Editing a nanobody against a Chloroflexota DUF3558 protein

The target is a DUF3558 domain-containing protein from a Chloroflexota bacterium, and the sequence may represent just one domain. Its site combines several strands with loops, including a proline-rich stretch near the C-terminus.

Target sequence: MARLTTLLLLAFVATACGSGPAASPSGQPSPAPSTAPPGSSSGGVPGDVAAFGGALRAAGATVTELGTFDPDPLGGRGVRLCVSGQLVNVYTFDTEQDRQAEADRIDPDDPGNLGTVMVSWAGKPRFWQRDRILVLYLGEDPAVEAGISGVLGQPFARGEGRPPPGPDSNAC

Starting nanobody, 115 residues: QVQLQESGGGLVQPGGSLRLSCAASGSIISMDSLGWYRQPPGKQREWVATIKRDDTKVYADSVKGRFAISRDNAKNTVYLQMNDLKPEDTAVYYCNALPGNLVSWGQGTQVTVSS

Computed backbone of the complex, before any changes:
């Protein structure tokens, strides 16, 4: 069977829910998670990428989605973010099982080793994972690395990679 | 997996011109960027020029107005036209390609600008 690509981009724009119970005073003047909304009342980009970007913004980073990239030799789909002036690469998957299968290929101490293939990452790779995403940072800005780690915990893999192709190669 | 091969280097007098070529073993249409870099004697490799997928071209200040990057997608080749060469342009010149988050480099071609 040939690979079949989905014809439909399903962008669900979820309208905000209407709920207003007598909320106890929270620290915020009207944040009312008054209803446990089915999946967040604010729509937008796919949930796991949007949740990651939102958590980075809440921690003080700027976050802009720059578009897609070719995820090979890993699977999934690639989404490139600009996080406080640095490229951050997000691999998205349909399921946590698919994400875990790809994460398991990555040698935690030598991320250029993907099992049956060796690759040269363009920089010093650090990988994080959560839900249905892998996050790859190849830059050298310690504030950006610390911000990602603050949201996602410690990277599960890190290594040396290959020197980046020039000064600003990870700038955006 | 993409293999890159540079050619066109050589010895040239100051003020002269050279055209470097970089032939790729596969399609360059899918590359996020293609670039030229150089390593002068005793110095670290430095960026020279980049051509992006949308044909945007960017140059290091030291070569603006003298060097021109271009590509021929049908031949899977990137070019660097170097005019008004100076002794400080002496270096091994490398091309590279960035498919996704990986980097491929060629072996390099020597350019020597000497009176």
């Amino acid at each position: 069977m040939a690979r079949l690509t989905t014809l439909l981009l399903l962008a669900f724009v979820a309208t905000a829910c209407g709920s207003g119970p007598a909320a106890s005073p929270s620290g915020q003047p009207s944040p009312a998670p008054s209803t446990a909304p089915p999946g967040s009342s604010s729509g937008g980009v796919p949930g796991d990428v949007a949740a990651f970007g939102g958590a980075l913004r809440a921690a003080g980073a700027t976050v802009t989605e720059l578009g897609t990239f070719d995820p090979d030799p890993l699977g999934g789909r690639g989404v490139r973010l600009c996080v406080s002036g640095q490229l951050v690469n997000v691999y998205t998957f349909d399921t946590e099982q698919d994400r875990q299968a790809e994460a398991d290929r990555i040698d935690p101490d030598d991320p250029g080793n993907l099992g049956t293939v060796m690759v040269s990452w363009a920089g010093k790779p650090r990988f994080w994972q959560r839900d249905r995403i892998l996050v790859l940072y190849l830059g050298e800005d310690p504030a950006v690395e610390a911000g990602i780690s603050g949201v996602l915990g410690q990277p599960f893999a890190r290594g040396e990679g290959r020197p980046p192709p020039g000064p600003d190669s990870n700038a955006c | 997996q993409v293999q890159l091969q540079e050619s066109g280097g050589g010895l040239v007098q100051p003020g002269g011109s050279l055209r470097l070529s970089c032939a790729a073993s596969g399609s360059i249409i899918s590359m996020d960027s293609l670039g030229w870099y150089r390593q002068p004697p005793g110095k670290q490799r430095e960026w020279v020029a980049t051509i992006k997928r949308d044909d945007t071209k960017v140059y290091a200040d030291s070569v603006k107005g003298r060097f021109a990057i271009s590509r021929d997608n049908a031949k899977n080749t990137v070019y660097l036209q170097m005019n008004d060469l100076k002794p400080e342009d002496t270096a091994v010149y490398y091309c590279n390609a960035l498919p996704g988050n990986l980097v491929s480099w060629g072996q390099g071609t020597q350019v020597t600008v000497s009176s």

Numbering is sequential along each chain and follows no antibody scheme. All structures and outcomes here are computed predictions, and none has been measured. Each candidate is built from and compared with the best so far, called the working design. The starting nanobody has no reliably predicted placement on the target.

The first candidate has leucine in place of Asn96 and valine in place of Asn101, both in the binder's CDR3 loop, and scores above the start. A defined complex emerges, with Leu96 against target Pro165. Val101 nestles among target Phe69, Asn89, Trp121, Leu136 and Leu138, and forms a backbone hydrogen bond with Ala122. That largely hydrophobic patch plausibly suits valine better than asparagine, though this comparison cannot separate the edits. Both are carried forward.

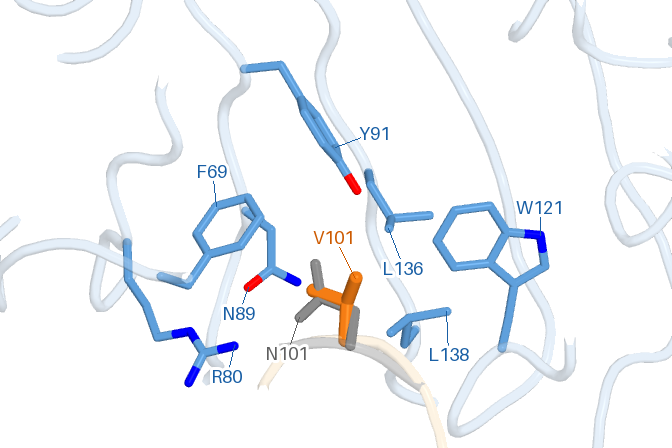
Valine in place of Asn101 near target Phe69, Trp121, Leu136 and Leu138, with the old side chain gray, the new one orange and target residues blue. In every panel, a dashed line is a polar contact in that particular model; a bond that most other predictions lack is treated as absent in the text.

With proline in place of Leu98 and threonine in place of Val103, both in CDR3, the next candidate is strongly disfavored by the calculation. Leu98 had rested on target Ala122 and Pro165, while Val103 paired its backbone with Ser120 and touched Ala122 and Arg162. Now no reliable complex is predicted. Either a constrained backbone or added polarity could be responsible, and both edits are dropped.

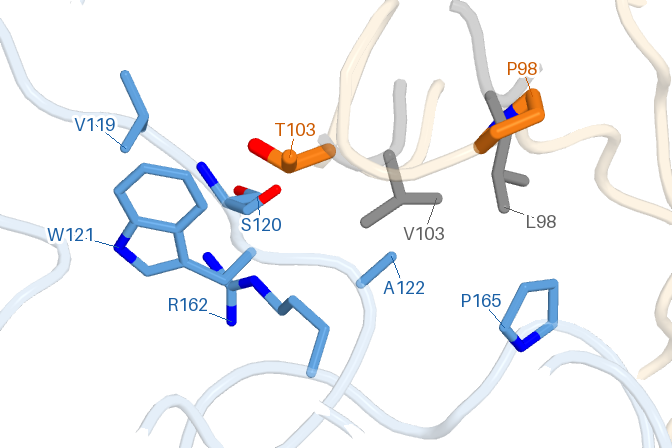
Proline in place of Leu98 and threonine in place of Val103, overlaid on the earlier pose near target Ser120, Ala122 and Pro165.

Glutamate in place of Asp32, in CDR1, scores level with the working design. Either acid forms a salt bridge with target Arg80, so the extra length seems to matter little. Asp32 stays.

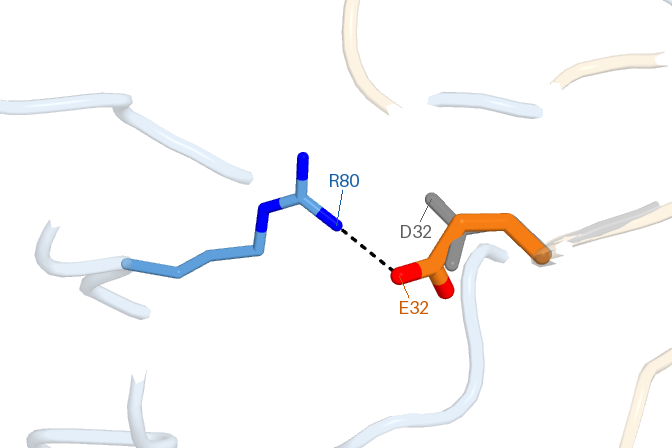
Glutamate in place of Asp32 beside target Arg80, with the old binder overlaid on the new pose.

Asparagine in place of Val103 underperforms badly in silico. Valine's contacts with target Ser120, Ala122 and Arg162 give way to an uncertain placement of the whole binder. Asparagine is polar and less inclined to an extended backbone, so it may undermine the pairing with Ser120. Valine is kept.

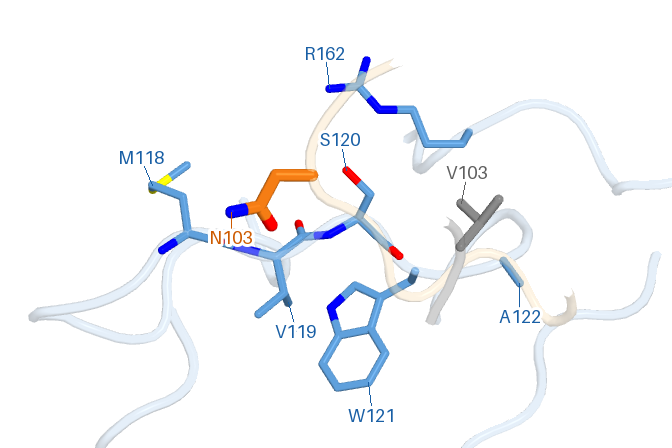
Asparagine in place of Val103, overlaid on the earlier pose near target Ser120, Ala122 and Arg162.

Aspartate in place of Gly100, in CDR3, is inferior by the score. Glycine only grazes target Arg80, whereas aspartate forms a salt bridge with it and meets Phe69. The added contacts do not explain the decline; lost flexibility or the cost of partly burying a charge might. Glycine remains.

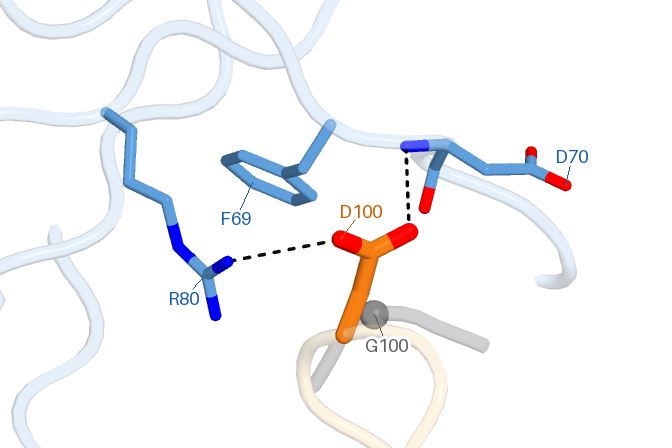
Aspartate in place of Gly100 near target Phe69, Asp70 and Arg80.

Alanine in place of Val103 leaves the score essentially unchanged. It keeps the backbone bond to target Ser120 and the contact with Ala122, but no longer reaches Arg162. Valine's extra bulk therefore appears dispensable, although the working design retains it.

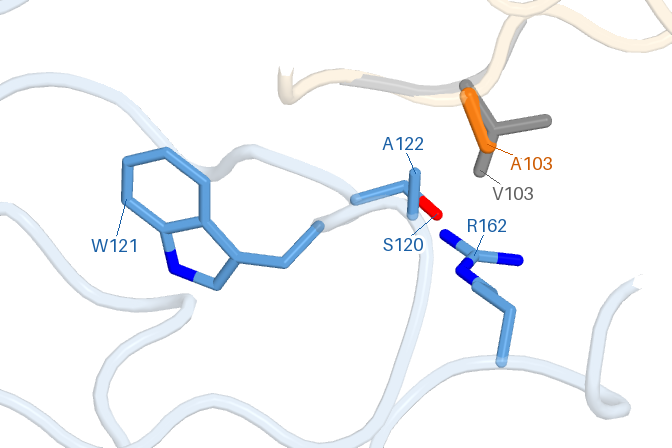
Alanine in place of Val103 near target Ser120, Ala122 and Arg162.

Tyrosine in place of Pro99, in CDR3, scores far above the working design. Proline scarcely meets target Asp70, while tyrosine lies against it and makes a hydrogen bond. Elsewhere, binder Trp105 gains contacts with target Arg162 and Pro163, and binder Thr50 bonds to the backbone of Pro165, although the Asp32 salt bridge disappears. The benefit could come from the new side chain or from freeing the loop of proline. Tyr99 is carried forward.

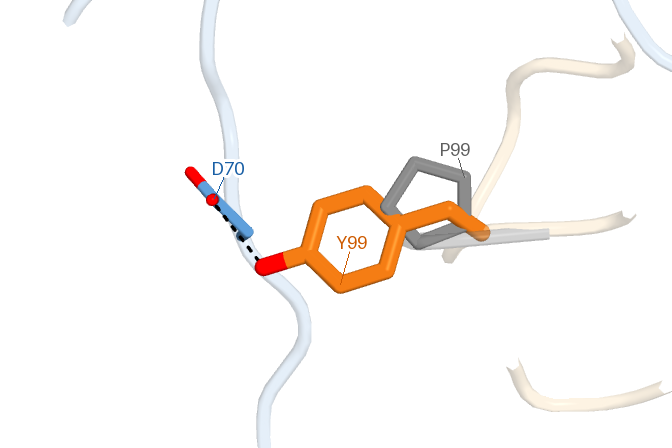
Tyrosine in place of Pro99 beside target Asp70.

The calculation disfavors methionine in place of Gly35, at the end of CDR1. Methionine presses on target Pro165, which glycine only brushes, but binder Thr50 and Leu96 lose their contacts with that proline and Tyr99 loses its hydrogen bond. The larger side chain probably crowds its neighbors, and it is set aside.

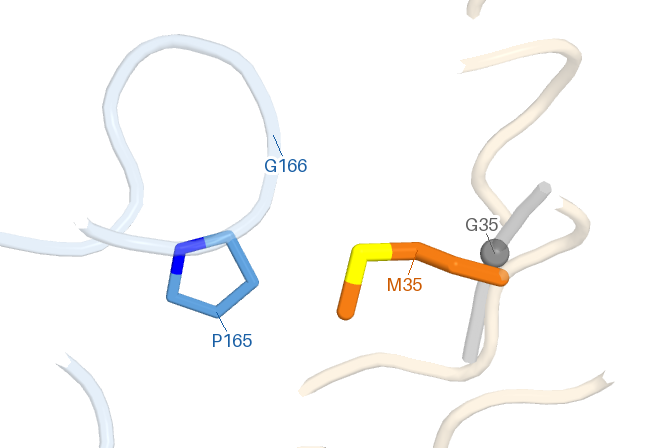
Methionine in place of Gly35 near target Pro165 and Gly166.

Lysine in place of Tyr99 performs about equally in silico. Despite its positive charge, lysine makes no lasting contact with Asp70 or any other target residue. Since losing tyrosine's contacts costs so little, the earlier gain probably owes more to removing proline. Tyr99 stays.

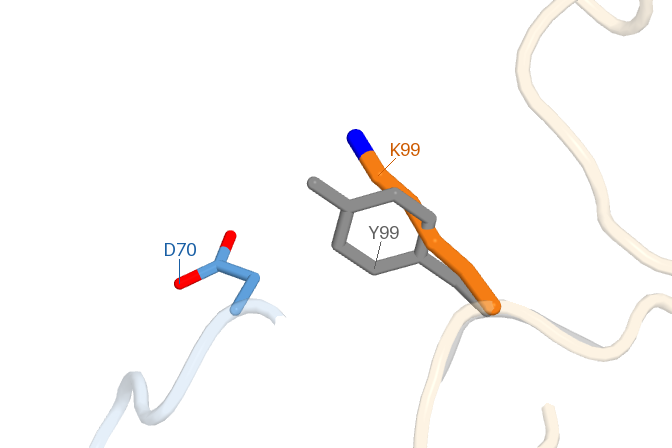
Lysine in place of Tyr99 near target Asp70.

A candidate with glutamine in place of Val103 scores below the working design. The backbone bond to target Ser120 survives, and glutamine trades the Arg162 contact for packing and a hydrogen bond at Trp121. However, binder Tyr99 leaves target Asp70, and binder Trp105 loses its bond to Pro163. Together with the asparagine and alanine results, this suggests the position prefers a compact nonpolar residue. Valine is retained.

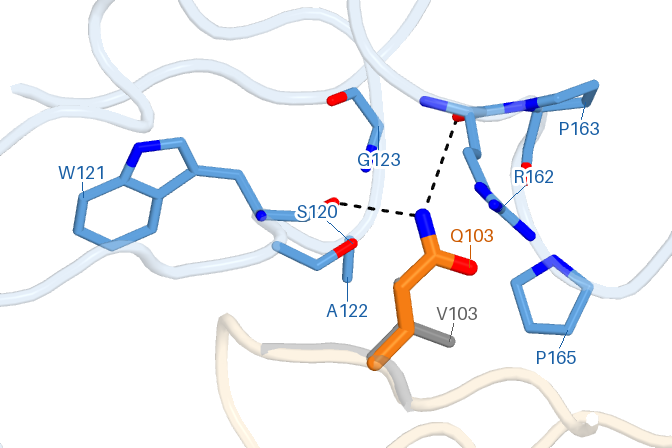
Glutamine in place of Val103 near target Ser120, Trp121, Ala122 and Arg162.

Tyrosine in place of Val101 is far inferior by the score. It keeps most of valine's partners, loses target Leu138, and adds hydrogen bonds to Tyr91 and the backbone from Asp70 to Asp72. The contacts alone do not account for the drop, but a large ring with a polar tip may fit poorly where valine sits comfortably. The edit is discarded.

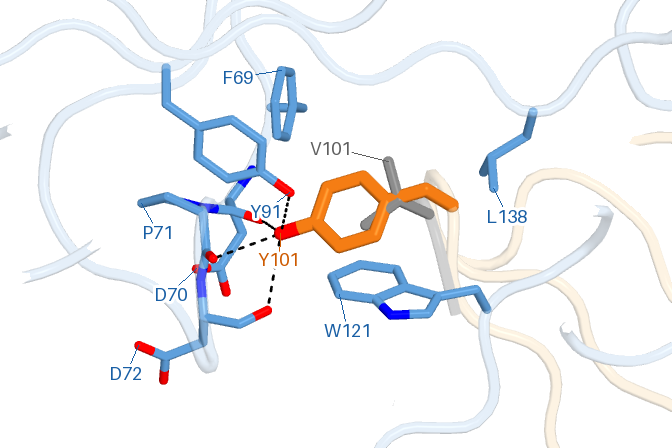
Tyrosine in place of Val101 among target Phe69, Asp70, Asp72, Tyr91 and Trp121.

Phenylalanine in place of Leu96 is neither favored nor disfavored by the calculation. Both residues lie against target Pro165, while with phenylalanine binder Val103 loses touch with Arg162 and binder Trp105 with Pro163. More hydrophobic bulk brings no evident benefit, so leucine stays.

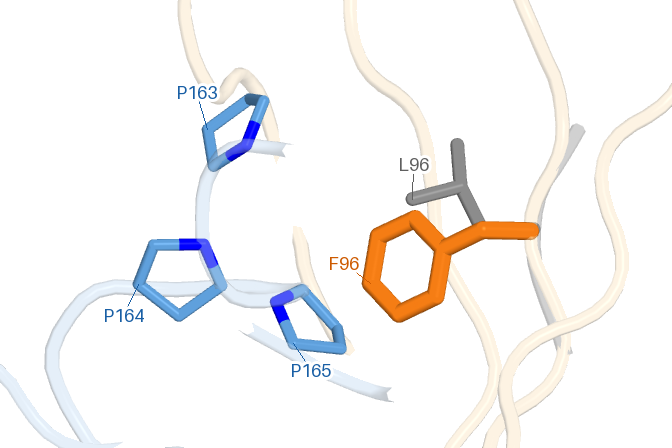
Phenylalanine in place of Leu96 beside target Pro163, Pro164 and Pro165.

Aspartate in place of Gly35 underperforms the working design in silico. It adds a hydrogen bond to the backbone of target Gly166, yet binder Thr50, Leu96 and Tyr99 lose the same contacts as with methionine. Similar losses from such different side chains suggest a shortage of room. Glycine is kept.

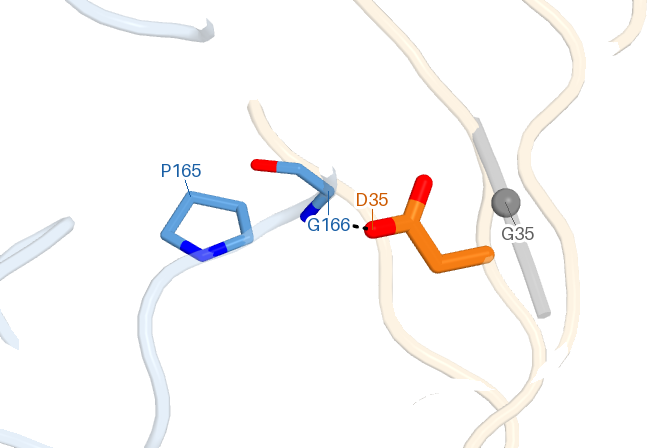
Aspartate in place of Gly35 near target Pro165 and Gly166.

Asparagine in place of Leu96, which restores the starting residue, is superior by the score. It still rests on target Pro165 and adds a hydrogen bond to the backbone of Pro163. Binder Ser33 now reaches Pro165, and binder Tyr37 bonds to the backbone of Gly166. A smaller residue may let the proline-rich stretch settle more closely. Asn96 is carried forward, and the reversal points to Val101 as the likely useful edit of the first pair.

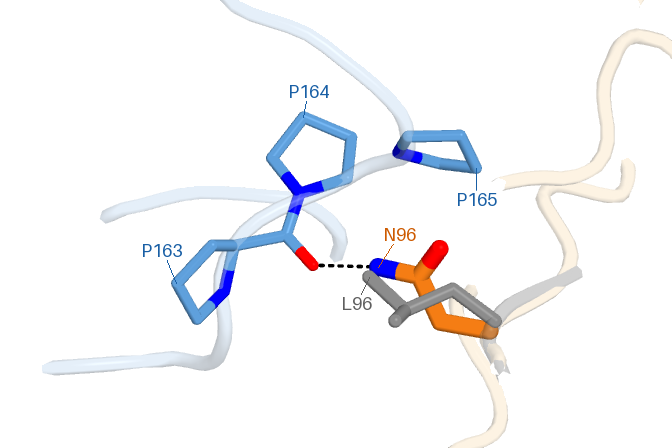
Asparagine in place of Leu96 beside target Pro163, Pro164 and Pro165.

Glycine in place of Leu102, in CDR3, scores far below the working design. Leucine covers target Val119 and Trp121, whereas glycine merely skims Ser120 and Ala122. Losing that hydrophobic cover is the likely cost, perhaps compounded by a looser backbone. Leucine remains.

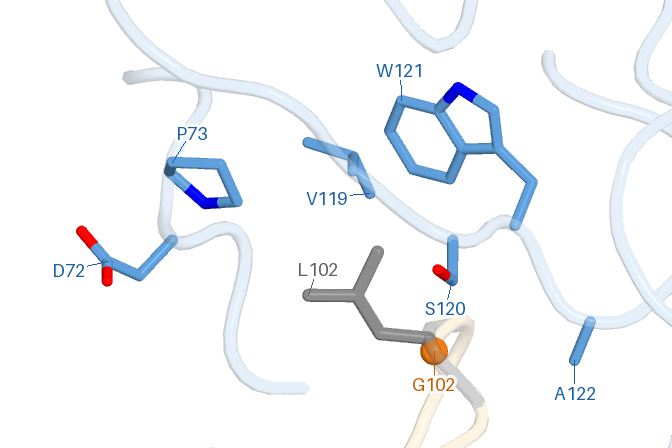
Glycine in place of Leu102 near target Val119, Ser120, Trp121 and Ala122.

Proline in place of Asn96 roughly ties with the working design in silico. It keeps the contact with target Pro165 but lacks the bond to Pro163, while binder Tyr37 and Trp47 gain contacts with Pro165. Compact size may thus matter more here than asparagine's hydrogen bond. Asn96 stays.

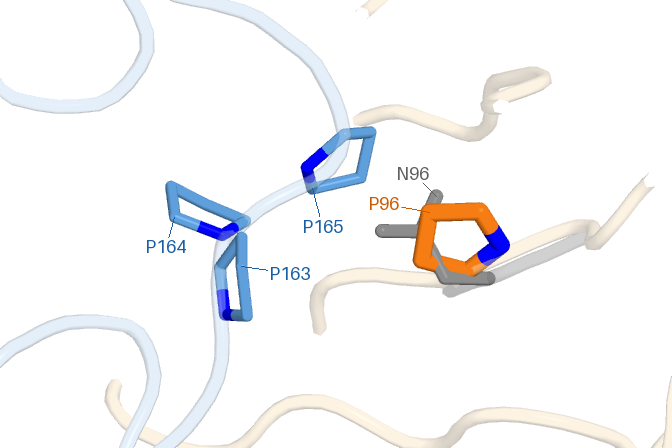
Proline in place of Asn96 beside target Pro163, Pro164 and Pro165.

The best design overall differs from the start only by tyrosine in place of Pro99 and valine in place of Asn101. It scores far above the start, and its interface is predicted with confidence.

Final sequence: QVQLQESGGGLVQPGGSLRLSCAASGSIISMDSLGWYRQPPGKQREWVATIKRDDTKVYADSVKGRFAISRDNAKNTVYLQMNDLKPEDTAVYYCNALYGVLVSWGQGTQVTVSS

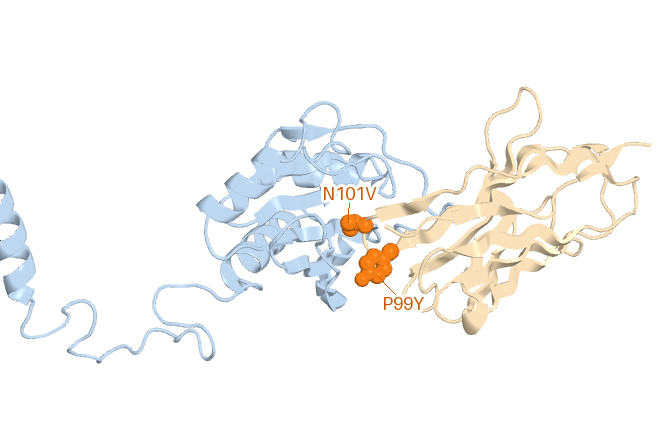
The whole final complex, with the target pale blue, the binder pale orange and the side chains that differ from the start as orange spheres.

The predictions favor a binder whose CDR3 covers the hydrophobic patch around target Trp121. That calls for a modest nonpolar residue such as valine at binder position 101, leucine at 102, and valine or alanine at 103, where the backbone pairs with target Ser120. Position 99 accepts tyrosine or lysine, and 100 does better as glycine than as aspartate.

The target's stretch from Arg162 to Pro167 is the other main contact, held in the model by binder Ser33, Tyr37, Trp47, Thr50, Leu98 and Trp105 through packing and hydrogen bonds to its backbone. It appears to want room, with glycine at binder position 35 and a compact asparagine or proline at 96.

The calculations argue against proline at binder position 99, tyrosine at 101, glycine at 102, asparagine or glutamine at 103, and methionine or aspartate at 35. On this target, an added salt bridge or hydrogen bond does not by itself improve predicted binding, and a side chain's fit seems to count for more.